Student: The target is a DUF177 domain-containing protein.

Target sequence: MKLQIDRIINEEKIEIDEVIDFSNVSMPVKIVEPVKIHLNFENLGKREVRVSGEILATLRLTCVVCLEEFDEKLKIEVDETYIPETFIENRKEERPIEELSEFTYKGSYLDTFEIVRDNILEFIPPYPKCPKCASKTEEI

Starting minibinder sequence: GFTVEDWTRILDRMLAKLVKLVKKAKSTGNPEERKKIKRKVKEQAREVLERMTGFYRAQFKGNTNGSEREEFKELFKELARRLKEILLEFFRQ

Folding the sequences together gives this model.
């Protein structure tokens, strides 16, 4: 879903409550349920946008200890700032480290689907443990 | 499995969050809150290193050829350089 930047600027804040189907999306793990999102898109001025809220996803993972498949529910908190890529592309110098905390967008819209995909991708655990194996590790 | 692009997107995002934590640690005046944020910086940095290790291992086990290997090597060096710069900035405090 593409959310026009001019709409965010005009409305100041847009709230999205949606369910997204990932069944046809290439992901490194299986997403076993539609993804639920609650996101706010806030105008920060200068065509900059804050994206905040949460994403609820269920992943099918393989436990690194027992090798069994299990489903894990993720609640992902989003708090990101998006700026136009043209603000960066016109610079010939390497960006200061302080500017590396913003994300960029091209054109005139934010792709809500890509924002959600990128957040889920980040939160895929690199060494997943099923609840049974994880509780054994945490016992005294 | 994870593509090179997937790993790149993951690591780019994790490094951006690390920068945000370092900036927050610099701007927080309350000593106890700053200590909590510095702990989060160290934890995030460790998570970045673990994910880079996973990236290296996945690429080593995956389909690697000369051109993909060189692209991976250059990407990995850039990610390592960014992490080093962020941590140097953090320790200057």
């Amino acid at each position: 879903m593409k959310l026009q930047i001019d709409r965010i600027i005009n409305e100041e804040k847009i709230e999205i409550d949606e369910v997204i189907d990932f069944s046809n999306v290439s992901m490194p793990v299986k997403i076993v349920e539609p993804v639920k999102i609650h996101l706010n898109f806030e105008n920060l001025g200068k065509r900059e946008v804050r994206v905040s809220g949460e994403i609820l996803a269920t992943l099918r993972l393989t436990c690194v200890v027992c090798l069994e498949e299990f489903d894990e529910k993720l609640k992902i908190e989003v708090d990101e700032t998006y700026i136009p890529e043209t603000f960066i592309e016109n610079r010939k110098e390497e960006r200061p480290i302080e500017e590396l905390s913003e994300f960029t967008y091209k054109g005139s819209y934010l792709d809500t689907f890509e924002i959600v995909r990128d957040n889920i991708l980040e939160f895929i655990p690199p060494y997943p443990k099923c609840p049974k194996c994880a509780s054994k590790t945490e016992e005294i | 499995g994870f593509t090179v692009e997937d790993w790149t997107r993951i690591l780019d995002r994790m490094l951006a969050k690390l920068v945000k934590l370092v900036k927050k640690a610099k701007s927080t005046g309350n000593p106890e809150e700053r200590k909590k944020i510095k702990r989060k910086v160290k934890e995030q940095a460790r998570e970045v290193l673990e994910r880079m290790t996973g990236f290296y291992r996945a690429q080593f086990k995956g389909n690697t050829n000369g051109s993909e290997r060189e692209e991976f090597k250059e990407l990995f060096k850039e990610l390592a350089r960014r992490l080093k710069e962020i941590l140097l900035e953090f320790f200057r405090q």

All structures and binding outcomes here are computed estimates, untested by experiment.

Does the variant with binder mutations F2L and E89M hold on to the target more tightly?

Tutor: Seemingly not; its predicted grip stays similar. Leu2 keeps Phe2's contact with target Pro28 but loses Ile124. Met89 rests against target Ile97 and Glu98, removing a negative charge near the latter. The effects may cancel, or both may be small. The starting design remains the incumbent, our best so far.

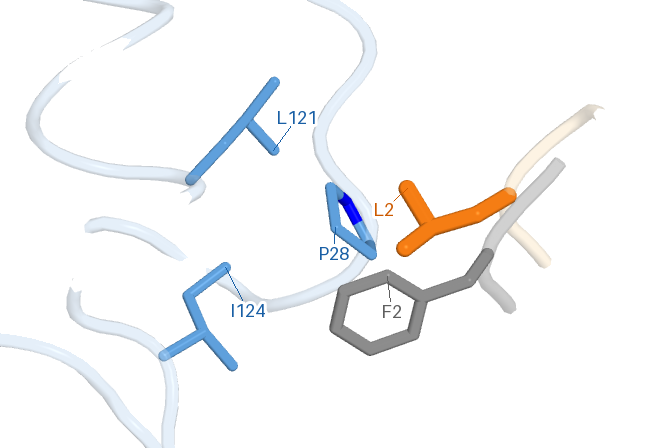
F2L beside target Pro28, Leu121 and Ile124, with the old side chain gray, the new one orange and target residues blue. Throughout, dashed lines are the polar contacts of just the one model drawn; some don't hold up in repeat predictions, and the text doesn't count them.

Student: Is I10K with M14H a gain-of-affinity change?

Tutor: No, it greatly reduces predicted affinity. Binder Ile10 lies against target Leu121 and Glu122, and binder Met14 against that same glutamate. The variant cannot be placed reliably. Polar replacements may spoil this packing, though neither can be blamed individually.

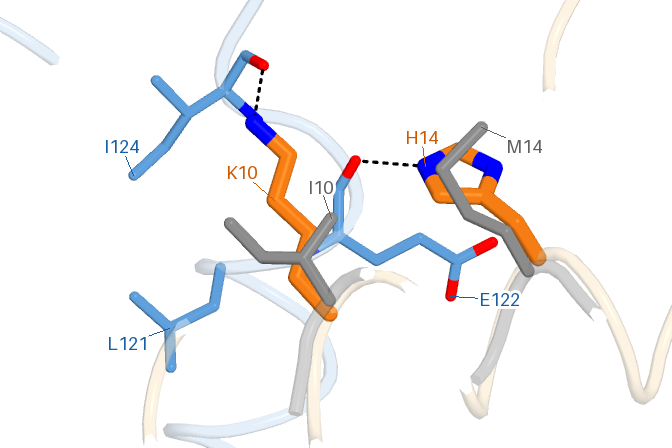
I10K and M14H near target Leu121, Glu122 and Ile124.

Student: Evaluate M14N with R51A: better binder, worse binder, or equivalent?

Tutor: A far worse binder, by prediction. Binder Arg51 hydrogen-bonds to the target backbone at Glu122 and Ile124 and leans on Pro126. Alanine's side chain cannot make such bonds, and Asn14 is shorter and more polar than methionine. Either could matter, and no dependable complex emerges.

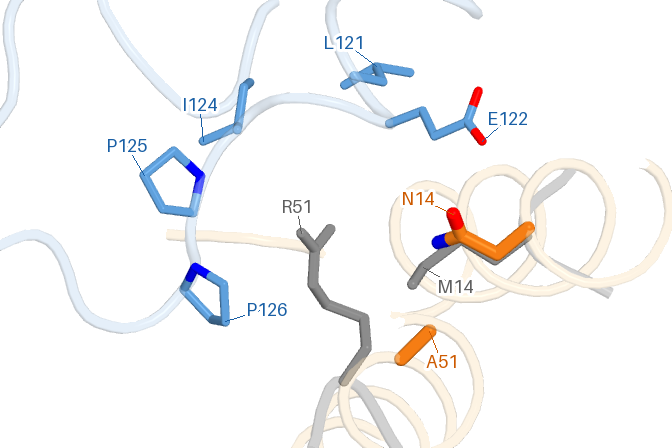
M14N and R51A near target Glu122, Ile124 and Pro126.

Student: How would R51F alone change the interaction with the target?

Tutor: It is expected to weaken it severely. The variant's position is uncertain, but phenylalanine's ring cannot donate arginine's hydrogen bonds, so bulk alone seems insufficient at this stretch of target backbone.

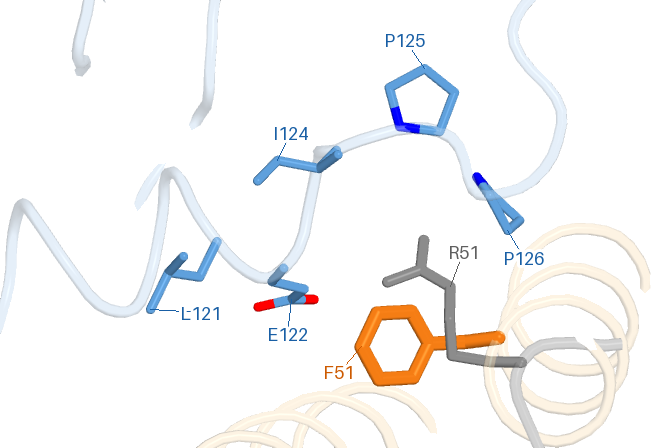
R51F beside target Glu122, Ile124 and Pro126.

Student: Does the variant with G1S and D6S hold on more tightly?

Tutor: Seemingly not; its modelled grip loosens sharply. Binder Gly1 only grazes target Pro28, whereas binder Asp6 forms a salt bridge with target Arg117 and touches Leu121. Losing that charge is a plausible cause, but the mutations come together and leave no trustworthy arrangement to inspect.

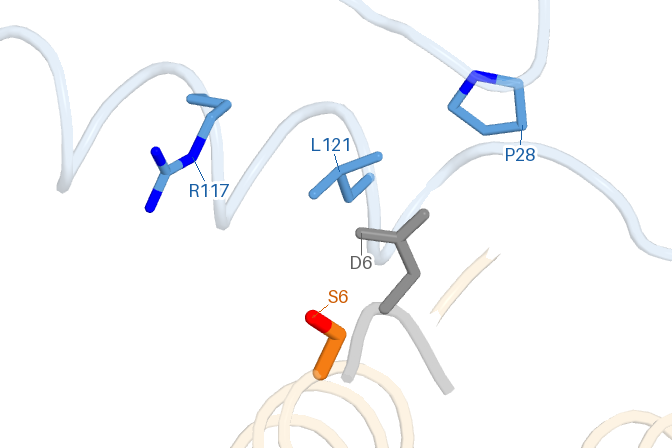
D6S near target Pro28, Arg117 and Leu121.

Student: Is R51N a gain-of-affinity mutation?

Tutor: No, it reduces computed affinity, and the binding mode becomes unclear. Asparagine can donate hydrogen bonds, but it is uncharged and probably too short to reach the target backbone as Arg51 does.

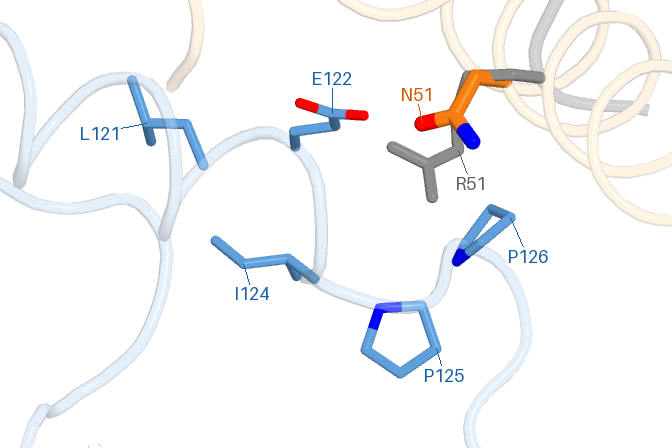
R51N beside target Glu122, Ile124 and Pro126.

Student: Evaluate R51W: better, worse, or equivalent?

Tutor: A worse binder in the prediction, again without a reliable placement. Tryptophan offers a broad ring and a hydrogen-bond donor, yet its rigid shape presumably cannot reproduce arginine's reach toward target Glu122 and Ile124.

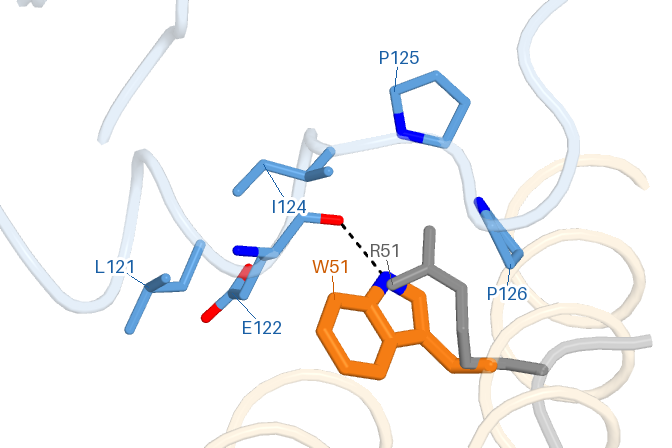
R51W beside target Glu122, Ile124 and Pro126.

Student: How would R13N with A16Y change the interaction?

Tutor: The pair is predicted to weaken it greatly. Arg13, on the binder's first helix, forms salt bridges with target Glu80 and Glu122 and hydrogen-bonds to Asn119. Binder Ala16 fits against target Ser101 and Phe103. Asparagine gives up the charge and tyrosine may crowd its site, but the variant's geometry is too uncertain to tell.

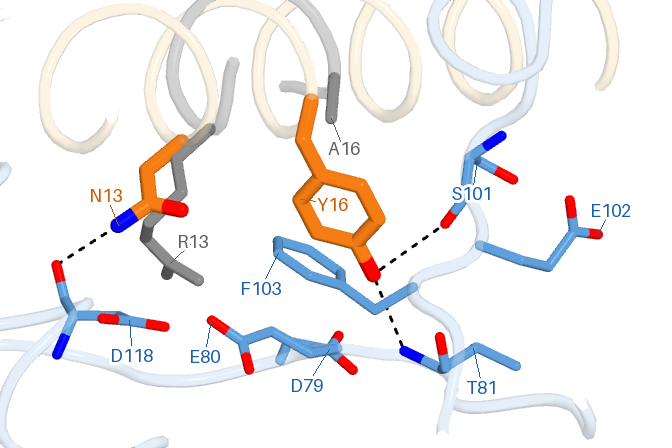
R13N and A16Y near target Glu80, Ser101, Phe103 and Asp118.

Student: Does the A16T variant hold on more tightly?

Tutor: Seemingly yes, with a much firmer predicted grip. Thr16 keeps alanine's contacts with target Ser101 and Phe103 and adds Glu102, suggesting that a small branched side chain fills spare room. Binder Lys17 and Lys23 gain packing against target Phe103 and Ser101 respectively, although binder Lys20 loses its salt bridge to target Asp79. This becomes the incumbent, and A16T carries forward.

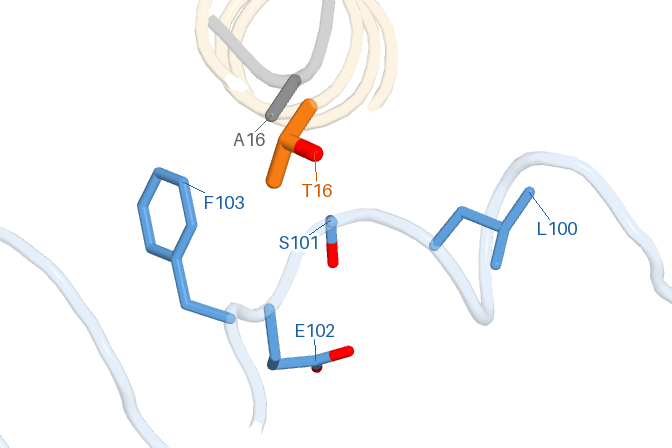
A16T beside target Ser101, Glu102 and Phe103.

Student: Is G62K a gain-of-affinity mutation?

Tutor: No, predicted affinity is essentially unchanged. Neither glycine nor lysine at this position in the binder's second helix makes lasting contact with the target, so the added charge apparently finds no partner. The incumbent stays.

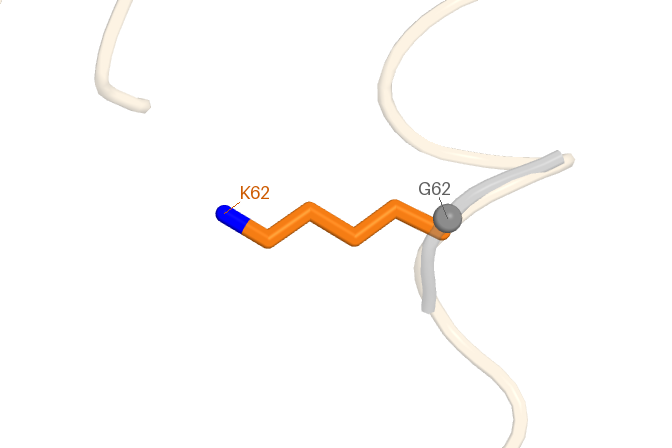
G62K, with no target residue close enough to be drawn.

Student: Evaluate F2W with K17N: better, worse, or equivalent?

Tutor: A worse binder, as modelled. Trp2 retains contact with target Pro28 and Ile124 and adds Leu121. Asn17, however, trades lysine's salt bridge with target Glu122 for a hydrogen bond and no longer touches Phe103. That loss may outweigh the added packing, though the mutations are not separated.

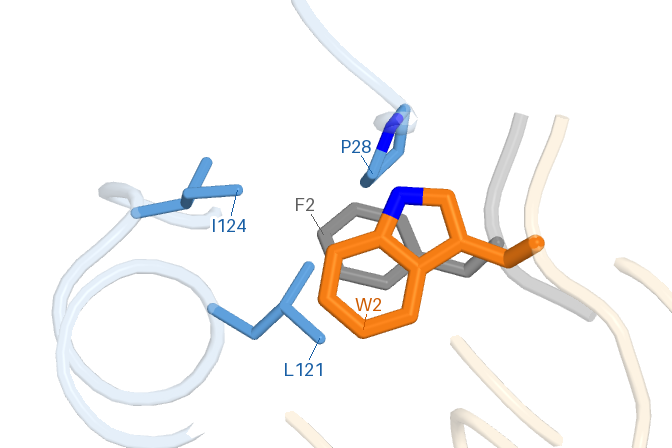
F2W near target Pro28, Leu121 and Ile124.

Student: How would I10N change the interaction?

Tutor: It would weaken it, according to the prediction. Asn10 still touches target Leu121 and even hydrogen-bonds to its backbone, but loses isoleucine's packing against Glu122. Nearby contacts shift too, with binder Arg13 switching its hydrogen bond from target Asn119 to Tyr82. Nonpolar coverage seems worth more here than a new polar bond.

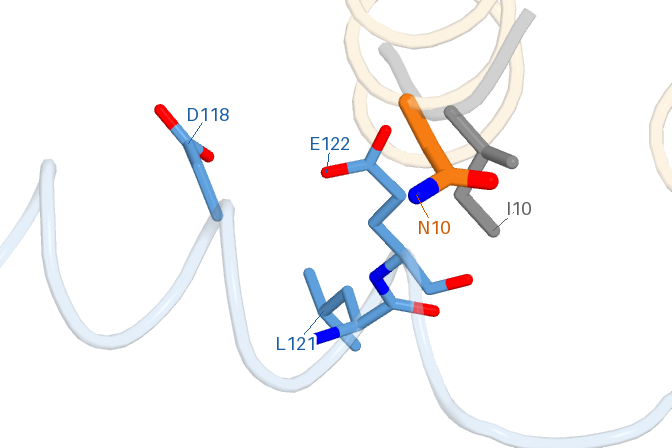
I10N beside target Asp118, Leu121 and Glu122.

Student: Does the I86A variant hold on more tightly?

Tutor: Seemingly yes; its computed grip improves. The contacts don't explain why. Neither isoleucine nor alanine at this site in the binder's third helix engages the target consistently, and binder Lys20 even loses its hydrogen bond to the backbone of target Asp79. The incumbent now carries A16T and I86A.

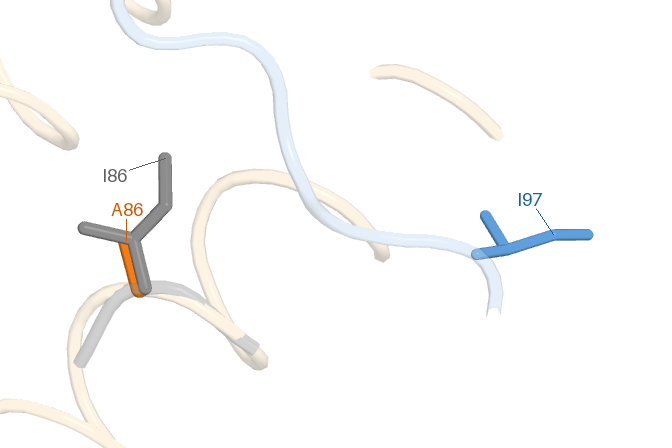
I86A with target Ile97.

Student: Is R51N with T53D a gain-of-affinity change?

Tutor: No, it lowers predicted affinity. Unlike Thr53, Asp53 meets target Tyr127 and hydrogen-bonds to it. Asn51 stays against target Pro126 but loses the backbone bonds at Glu122 and Ile124. Since R51N alone is also unfavorable in the starting design, it is the likelier cause.

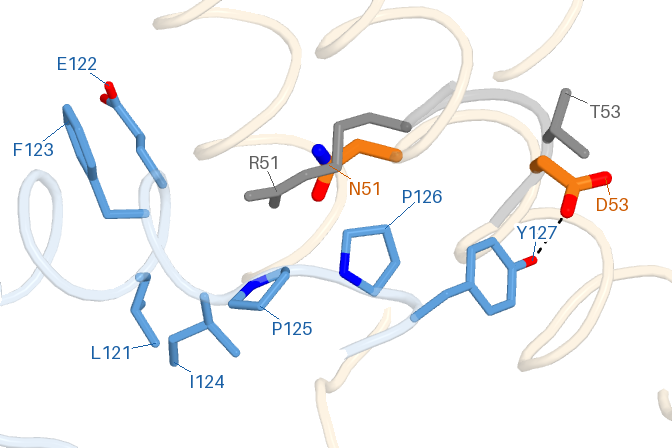
R51N and T53D near target Glu122, Ile124, Pro126 and Tyr127.

Student: Evaluate F2P with K17N: better, worse, or equivalent?

Tutor: It is expected to be a much worse binder, and no convincing bound structure appears. Proline removes the aromatic ring that covers target Pro28 and Ile124 and may constrain the binder's opening loop. Asn17 again removes the charge facing target Glu122. Both may contribute.

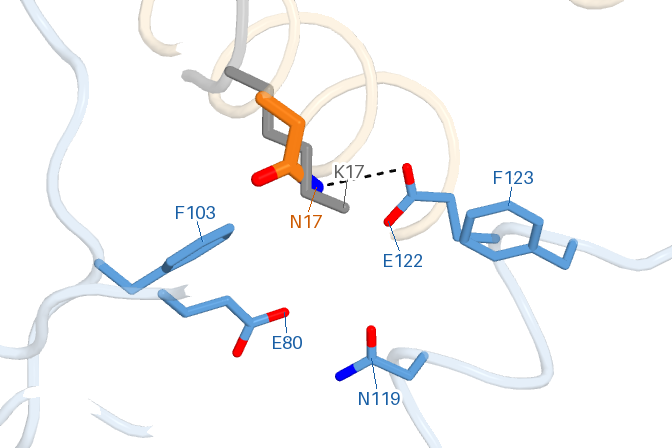
K17N near target Glu80, Phe103 and Glu122.

Student: How would E47R with T53D change the interaction?

Tutor: The pair is predicted to strengthen it. Neither original residue in the binder's second helix has a stable target contact. Now Arg47 lies against target Phe123, while Asp53 packs with target Tyr127 and forms hydrogen bonds to it, including through backbone. This wider interface may offset the lost salt bridges from binder Asp6 and Arg9 to target Arg117 and Glu114 respectively. Both mutations join the incumbent.

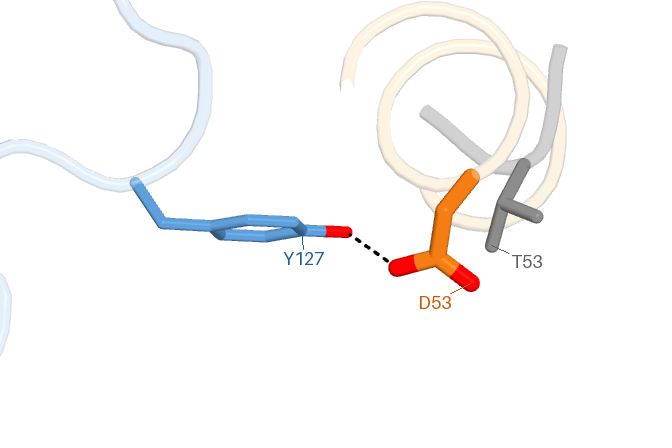
T53D beside target Tyr127.

Student: Does the D53L variant hold on more tightly?

Tutor: Seemingly not; its modelled grip stays similar. Leu53 only brushes target Tyr127, and aspartate's hydrogen bonds disappear, so those bonds appear dispensable. That hints at a role for binder Arg47, although no variant tests E47R alone. The incumbent keeps Asp53.

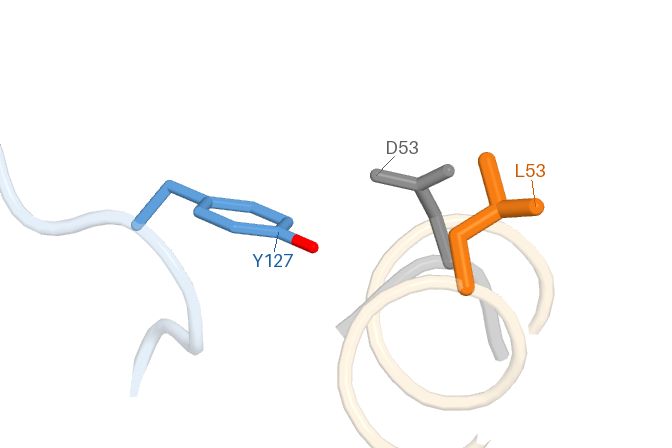
D53L beside target Tyr127.

Student: Which design is best overall?

Tutor: The one carrying A16T, E47R, T53D and I86A. It is predicted to bind far better than the start, and its interface is modelled with confidence.

Final sequence: GFTVEDWTRILDRMLTKLVKLVKKAKSTGNPEERKKIKRKVKEQARRVLERMDGFYRAQFKGNTNGSEREEFKELFKELARRLKEALLEFFRQ

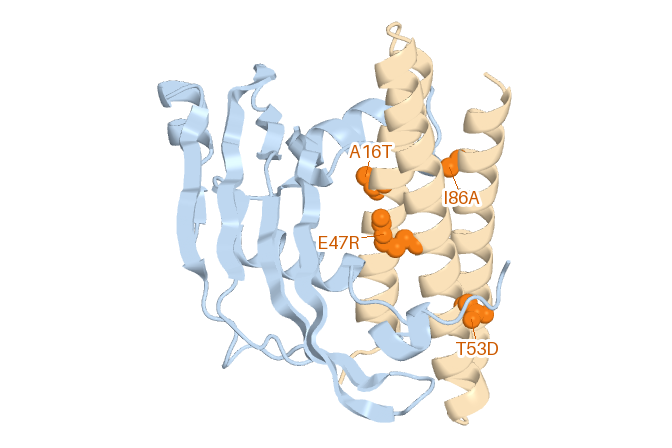
The whole final complex, with the target pale blue, the binder pale orange and side chains that differ from the start as orange spheres.

Student: What does this target want from a binder?

Tutor: The predictions favor a first helix that presents positive charge to an acidic surface. In the final model, binder Arg13 and Lys17 pair with target Glu80 and Glu122, and binder Lys20 and Lys24 with target Asp79. Alongside them, nonpolar Ile10 and Met14 cover the target patch around Leu121 and Glu122. At binder position 16, small, branched threonine is favored against target Ser101 through Phe103.

On the second helix, the predictions favor arginine at 51, probably for its long reach to the target backbone around Ile124. They also favor Arg47 and Asp53 together, facing target Phe123 and Tyr127, though leucine serves about as well at 53. Alanine is preferred to isoleucine at binder position 86, for unclear reasons.

They argue against replacing binder Arg51 with aromatic or short side chains, and against making Ile10 polar. Be cautious with binder Asp6, Arg13, Met14 and Lys17, with proline at 2 and with a large ring at 16, remembering that this evidence comes only from paired mutations.